Reviewing a nanobody against a Burkholderiales phosphatase

The binder covers the N-terminal strand of a TIGR01244 family phosphatase from Burkholderiales, along with nearby alanine-rich helices and their adjoining loops. It is a 122-residue nanobody, numbered sequentially rather than by an antibody scheme. Every structure and binding outcome here comes from computation, not experiment.

Target sequence: MTDSLRCERIDDDLAITGQLVPQALAAVAAAGFRAVINNRPDHEGGAAQPTSDEIEQAARAAGLDYRWVPVPPSGHTLQQAQAMARAVAELPKPVLAFCRTGRRSAALHRLGQDRS

Starting design: QVQLVESGGGLVQAGASLRLSCAASGSLLSLPDYTMGWYRQAPGKQRELVAAINEGRGTINYADSVKGRFTISRDRAKNMVYLQMNSLKPEDTAVYYCNFGVMGRGVLTTSWGQGTQVTVSS

Structure prediction before any mutation:
């Protein structure tokens, strides 16, 4: 059985994607990722959105490290950018980050690189 | 497109050994950086990592529960991946799946075999 997931490589350490479901985490690990960062606040997409806890459990079962760095769609702060930079620095690489579409994850990473 | 065929499963007693084999074929195997490995799924549980080997980086990952007992290895010329399972325990009972994964051109592509049953009796 062959599965495909769209993602965008940002640099050697990080790729981004849209919302993951728990069932996709094995595929993420199989593609060679070592960690997942969730940038999406819980309940942003209602009952259909998997929670951070659900994603974490699936990630750890797949052998992935996990970090939750939630950033609301309205915007991000310097503190959130610092938290993202620390997460990318500390987690085993390569890392896959996600939010609803991946755009917040990309923006947050770019701001974090400016502060290093 | 990668096809994966597992073999080597069976019923054994606790303490025994088994060697699983996975034959891989397909055009994506020519890529320089992909991962192959073994996952397992027991009834009512999530599919979990057992062992994986990354072609480009050469890194090997084992689940904590199998470290020291299981060894993953690769025959690159034959496109084979093996899982040597020593000191088997009843909790190792599961369907074992070979898998392949690669990220190319902004798409993660993964493939799974049909699975091979390993049953360890006490």
């Amino acid at each position: 059985m062959t599965d495909s997931l769209r993602c965008e490589r940002i640099d050697d350490d990080l790729a981004i994607t849209g919302q993951l479901v728990p069932q996709a985490l094995a595929a993420v690990a199989a593609a060679g990722f070592r960690a997942v960062i969730n940038n999406r606040p819980d309940h942003e997409g209602g009952a259909a959105q998997p929670t951070s806890d659900e994603i974490e459990q699936a990630a750890r079962a797949a052998g992935l490290d996990y970090r939750w760095v939630p950033v609301p769609p309205s915007g991000h702060t310097l503190q959130q950018a610092q938290a993202m930079a620390r997460a990318v620095a500390e987690l085993p690489k390569p890392v896959l980050a996600f939010c609803r579409t991946g755009r917040r994850s990309a923006a947050l990473h770019r701001l974090g690189q400016d502060r290093s | 497109q990668v096809q994966l065929v597992e073999s080597g499963g069976g019923l054994v007693q606790a303490g025994a050994s088994l060697r699983l084999s996975c034959a891989a074929s397909g055009s994506l195997l020519s890529l320089p950086d992909y991962t192959m490995g073994w996952y397992r799924q027991a009834p009512g549980k999530q599919r979990e990592l057992v062992a994986a080997i990354n072609e480009g980086r050469g890194t090997i990952n084992y689940a904590d529960s199998v470290k020291g007992r299981f060894t993953i290895s690769r025959d690159r010329a034959k496109n084979m991946v093996y899982l040597q399972m020593n000191s088997l325990k009843p909790e190792d009972t599961a369907v074992y799946y070979c898998n392949f994964g690669v990220m190319g051109r902004g798409v993660l592509t993964t493939s799974w075999g049909q699975g091979t049953q390993v049953t360890v009796s006490s």

At the start, the binder's CDR3 runs alongside the target strand, making backbone hydrogen bonds to Met1, Asp3, Leu5 and Cys7, while its framework rests against the helices. Each round applies swaps to the incumbent, the best design so far.

Round 1 puts alanine in place of CDR2's Asn61, which hydrogen-bonds to target Arg34, and proline in place of CDR3's Gly106, whose backbone bonds to target Cys7. The pair comes out behind in the prediction, with no reliable pose. Alanine has no polar side chain and proline no backbone NH, so either could cost a bond.

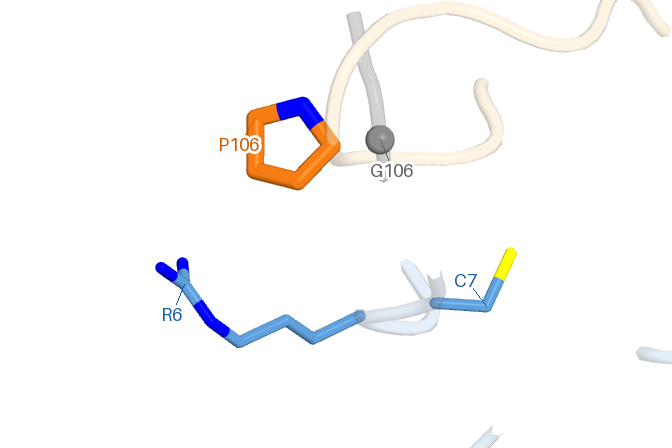
Proline in place of Gly106 near Arg6 and Cys7, with the old residue gray, the new one orange and target residues blue. These views use one predicted model apiece and draw its polar contacts as dashes; a bond that most other predictions lack is treated as absent in the text.

Round 2 combines proline in place of Gly106 with isoleucine in place of CDR3's Thr109, which grazes target Thr2, Asp3 and Ser4. This variant also comes out behind, and its placement is uncertain. Suspicion falls on the shared proline, though it is not tested alone.

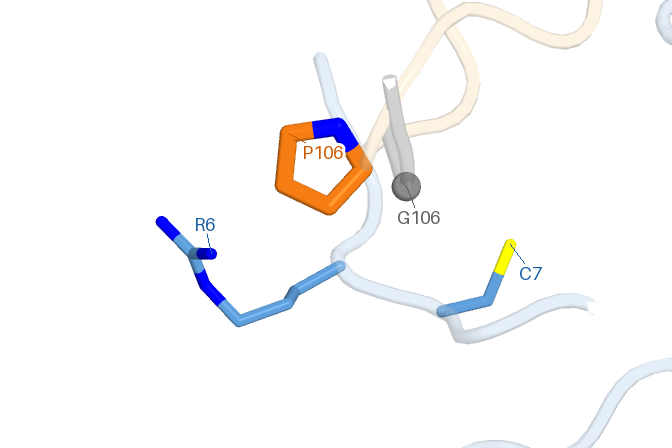
Proline in place of Gly106, beside target Arg6 and Cys7.

Round 3 tries isoleucine in place of Leu108 and leucine in place of Thr110. These CDR3 residues bond to the target backbone at Leu5 and Asp3 respectively; Leu108 also packs against Leu5, Cys7, Ala31 and Phe33, and Thr110 against Ala27. The prediction puts the variant behind, without a dependable pose. Reshaping both side chains may crowd the space between strand and helix.

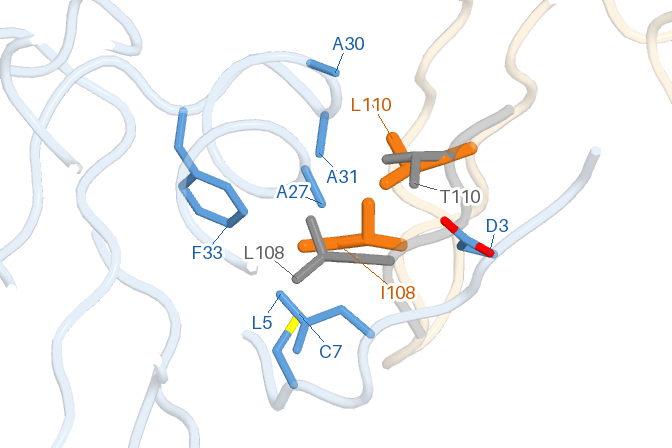
Isoleucine in place of Leu108 and leucine in place of Thr110, among target Asp3, Leu5, Ala27, Ala31 and Phe33.

Round 4 puts leucine in place of Asn61, the partner of target Arg34, and threonine in place of CDR3's Val107, which skims the target from Ser4 to Cys7. It comes out behind, again with no settled pose. Like alanine, leucine cannot keep the side-chain hydrogen bond, but the threonine may matter too.

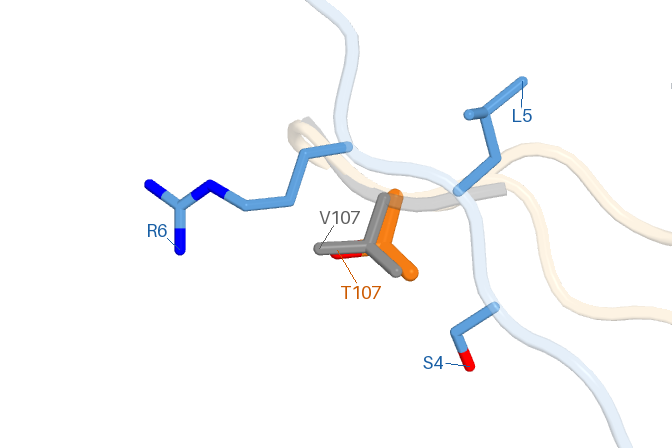
Threonine in place of Val107, beside target Ser4, Leu5 and Arg6.

Round 5 edits CDR1, with glycine in place of Leu28, which has no lasting target contact, and valine in place of Thr35, which brushes target Ala30, Ala31 and Gly32. The pair comes out ahead in the prediction and becomes the incumbent. Neither position changes its contacts, but binder Tyr39 now meets Ala62, Arg47 meets Ala26, and Thr110 bonds to Ala27's backbone, while Leu108 stops packing against Cys7. Valine may suit the nonpolar surface, though the swaps cannot be separated.

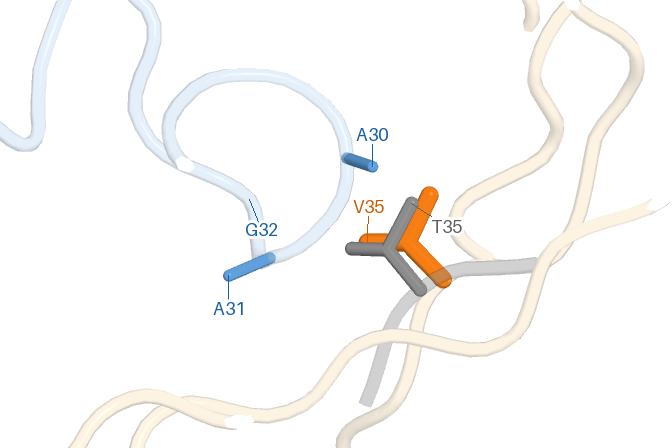
Valine in place of Thr35, near target Ala30, Ala31 and Gly32.

Round 6 introduces glutamate in place of CDR3's Gly101, now only lightly touching target Ala30 and Ala31, and leucine in place of Thr109, which grazes the strand and Ala31. The result is far behind in the prediction, with no trustworthy pose. A long, charged side chain plausibly fits poorly so close to the alanines.

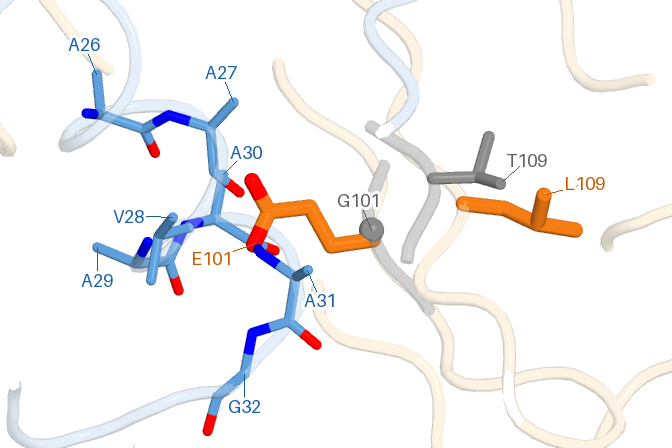
Leucine in place of Thr109 and glutamate in place of Gly101, laid onto the earlier pose near target Ala26 through Gly32.

Round 7 has lysine in place of CDR1's Asp33, which makes no steady contact, and serine in place of Gly106, the backbone partner of target Cys7. Coming out ahead, this design takes over as incumbent. Ser106 keeps the bond and Lys33 finds no regular partner, while binder Met103 gains packing against Gly32 and Arg105 a backbone bond to Arg9. Serine may steady the loop, although the charge reversal could also contribute.

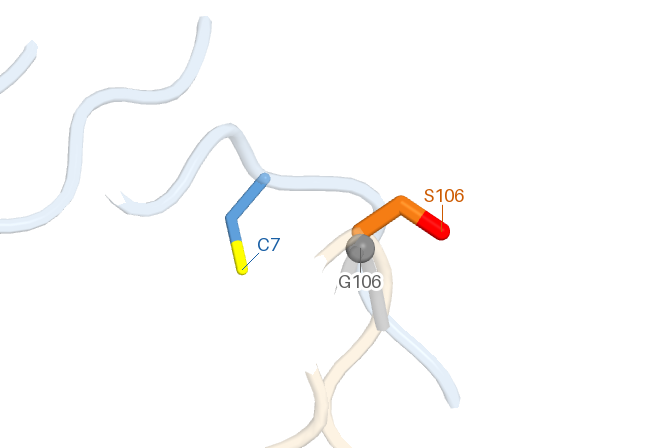
Serine in place of Gly106, opposite target Cys7.

Round 8 tests threonine in place of CDR2's Arg57, which brushes target Asp12, Lys93 and Pro94, and proline in place of Ser106, opposite Cys7. The prediction leaves it far behind and gives no firm pose. Proline again accompanies a loss, consistent with a need for an ordinary backbone at 106.

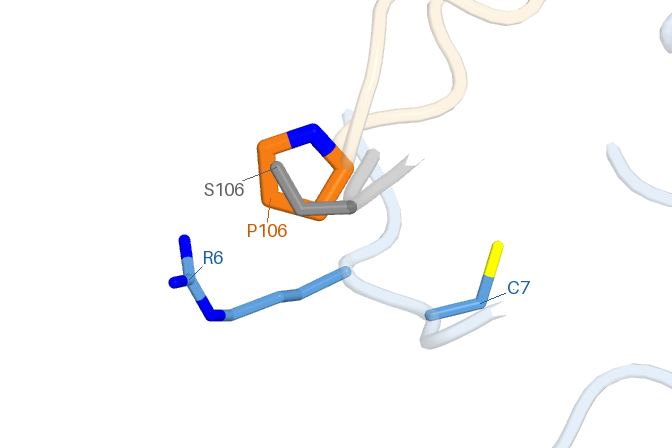
Proline in place of Ser106, beside target Arg6 and Cys7.

Round 9 puts isoleucine in place of CDR3's Val102 and serine in place of Thr109. Both old residues graze target Ala31, and Thr109 also skims Asp3 and Ser4. The variant comes out about level, so the incumbent stays. Both new residues remain marginal contacts, and binder Leu108 picks up Val28. These conservative swaps appear to be tolerated.

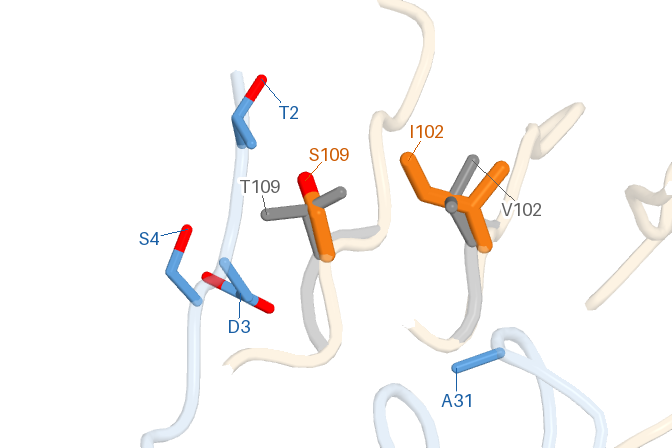
Serine in place of Thr109 and isoleucine in place of Val102, near target Thr2, Asp3, Ser4 and Ala31.

Round 10 uses aspartate in place of CDR3's Asn99, which rests on target Ala30, and alanine in place of Ser106, bonded to Cys7. It comes out far behind, with no reliable pose. Alanine can still make a backbone bond, so a charge against the nonpolar helix is the likelier problem.

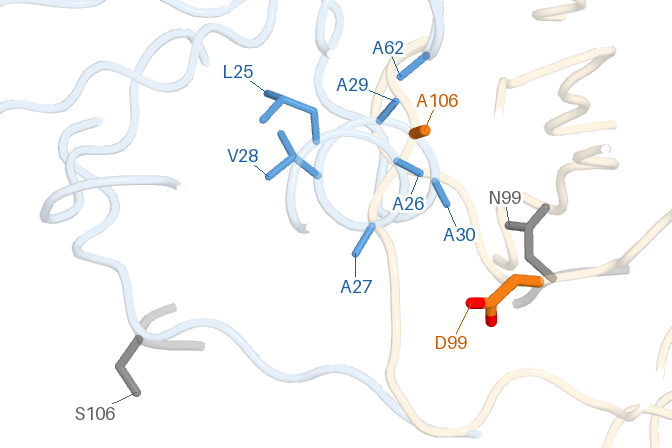
Alanine in place of Ser106 and aspartate in place of Asn99, laid onto the earlier pose near target Leu25 through Ala30 and Ala62.

Round 11 puts valine in place of Gly101, close to target Ala30 and Ala31, and phenylalanine in place of Val102, close to Ala31. The pair lands far behind in the prediction and cannot be placed with confidence. Together with round 6, this suggests little spare room at 101, though phenylalanine's bulk is another candidate.

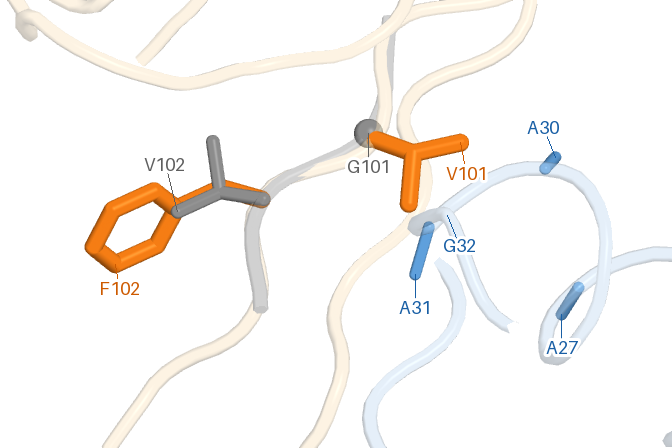
Valine in place of Gly101 and phenylalanine in place of Val102, laid onto the earlier pose near target Ala27, Ala30, Ala31 and Gly32.

Round 12 pairs proline in place of Val102, beside target Ala31, with phenylalanine in place of Leu108, which sits against Leu5, Ala31 and Phe33. This one comes out far behind, lacking a dependable pose. The aromatic ring may overfill the hydrophobic patch, or proline may distort the loop.

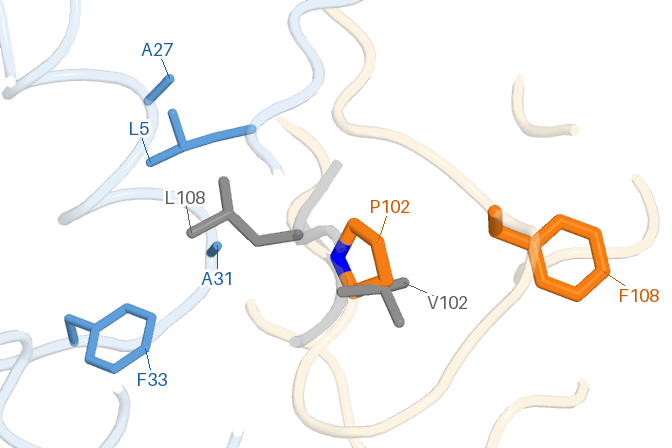
Phenylalanine in place of Leu108 and proline in place of Val102, laid onto the earlier pose near target Leu5, Ala27, Ala31 and Phe33.

Round 13 brings alanine in place of Val102 and glutamate in place of Val107, residues that lightly touch target Ala31 and the strand, respectively. The prediction places the variant far behind. Glu107 packs against Ser4 and Ala102 still grazes Ala31, but binder Met103 loses Gly32 and Pro94. The β-branched valines may help hold CDR3 in its extended shape.

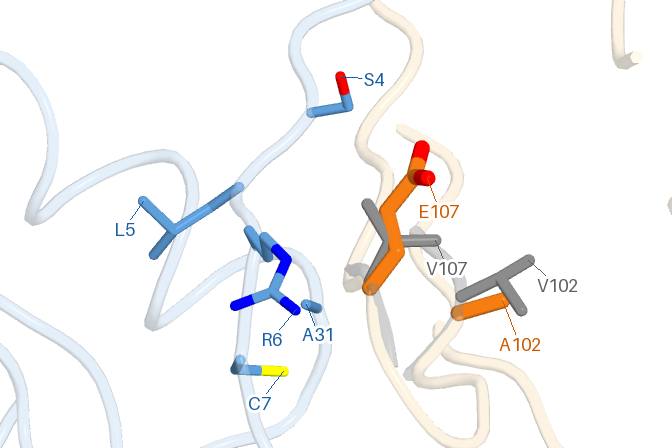
Glutamate in place of Val107 and alanine in place of Val102, near target Ser4 through Cys7 and Ala31.

Round 14 tries lysine in place of Arg57, at the edge of target Asp12, Lys93 and Pro94, and proline in place of Val102, next to Ala31. It comes out far behind, with its pose unresolved. Lysine preserves the charge, which points toward proline, although a need for arginine is not excluded.

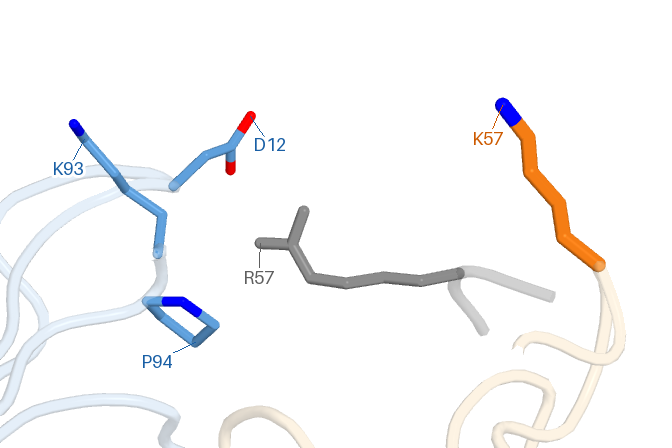
Lysine in place of Arg57, laid onto the earlier pose near target Asp12, Lys93 and Pro94.

Round 15 puts aspartate in place of CDR2's Asn54, which brushes target Gly32, and isoleucine in place of Leu108, which bonds to Leu5 and packs against Leu5, Ala31 and Phe33. The design comes out ahead in the prediction and is the new incumbent. Ile108 keeps those contacts and adds Val28, while Asp54 has no steady contact. Packing against target Ala30 is gained by Val35 and lost by Thr110. Isoleucine may fit the patch better, which would implicate Leu110 in round 3, but the partner swap and the background both differ.

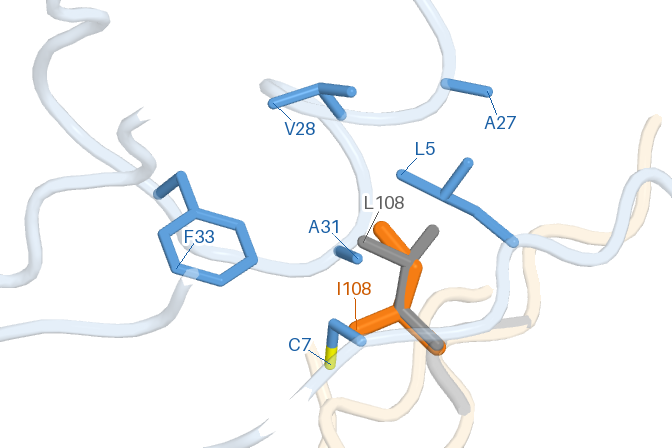
Isoleucine in place of Leu108, among target Leu5, Cys7, Ala27, Val28, Ala31 and Phe33.

Round 16 tests asparagine in place of Ser106, bonded to target Cys7, and lysine in place of Ile108, seated in the hydrophobic patch. The variant comes out far behind. It adopts a different pose, in which Asn106 has no steady contact and Lys108 forms a salt bridge with target Glu54. The original patch probably cannot accommodate a charge.

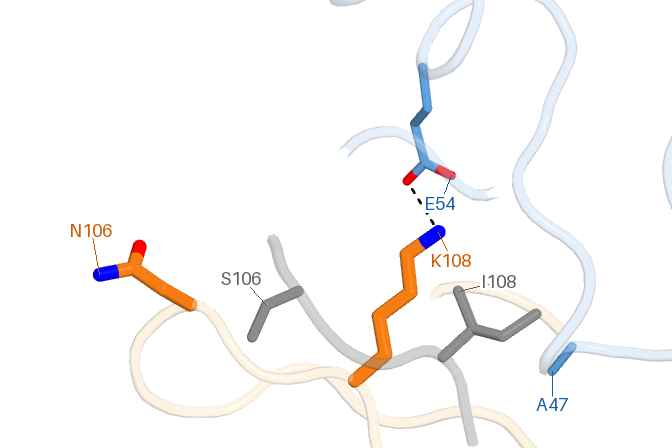
Lysine in place of Ile108 and asparagine in place of Ser106, with the old binder laid onto the new pose near target Ala47 and Glu54.

The best design is that of round 15, carrying Gly28, Lys33, Val35, Asp54, Ser106 and Ile108. It comes out far ahead of the start in the prediction, with a confidently modelled interface.

Final design: QVQLVESGGGLVQAGASLRLSCAASGSGLSLPKYVMGWYRQAPGKQRELVAAIDEGRGTINYADSVKGRFTISRDRAKNMVYLQMNSLKPEDTAVYYCNFGVMGRSVITTSWGQGTQVTVSS

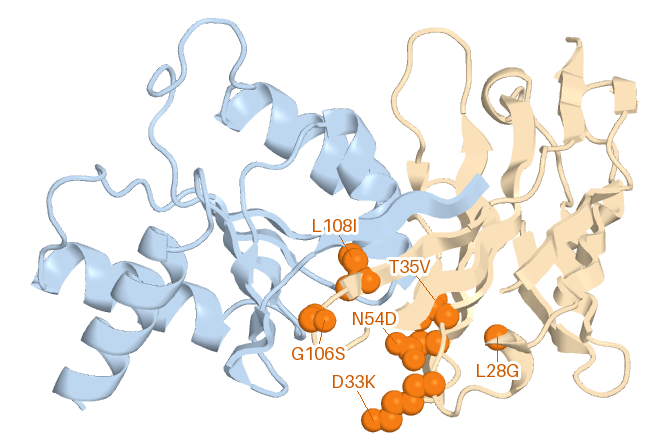
The final complex, with the target pale blue, the binder pale orange and side chains that differ from the start as orange spheres.

The predictions favor a CDR3 that pairs with the target's N-terminal strand, with binder Ser106, Ile108, Thr110 and Trp112 bonding to the backbone of Cys7, Leu5, Asp3 and Met1. Position 108 suits a branched aliphatic side chain against target Leu5, Val28, Ala31 and Phe33, while 106 and 110 suit small hydroxyl-bearing residues. Binder Met103 covers target Arg9, Gly32, Phe33 and Pro94, and framework Tyr39 and Leu49 hold the helical face. Near target Ala30, the favored binder residues are uncharged: Val35, Asn99 and Gly101.

Since every swap came in a pair, the cautions are inferences. The predictions favor keeping Asn61, Arg57, Val107 and a valine or isoleucine at 102. They weigh against proline at 102 or 106, added bulk at 101, an aromatic ring at 108, and charge at 99, 101, 107 or 108.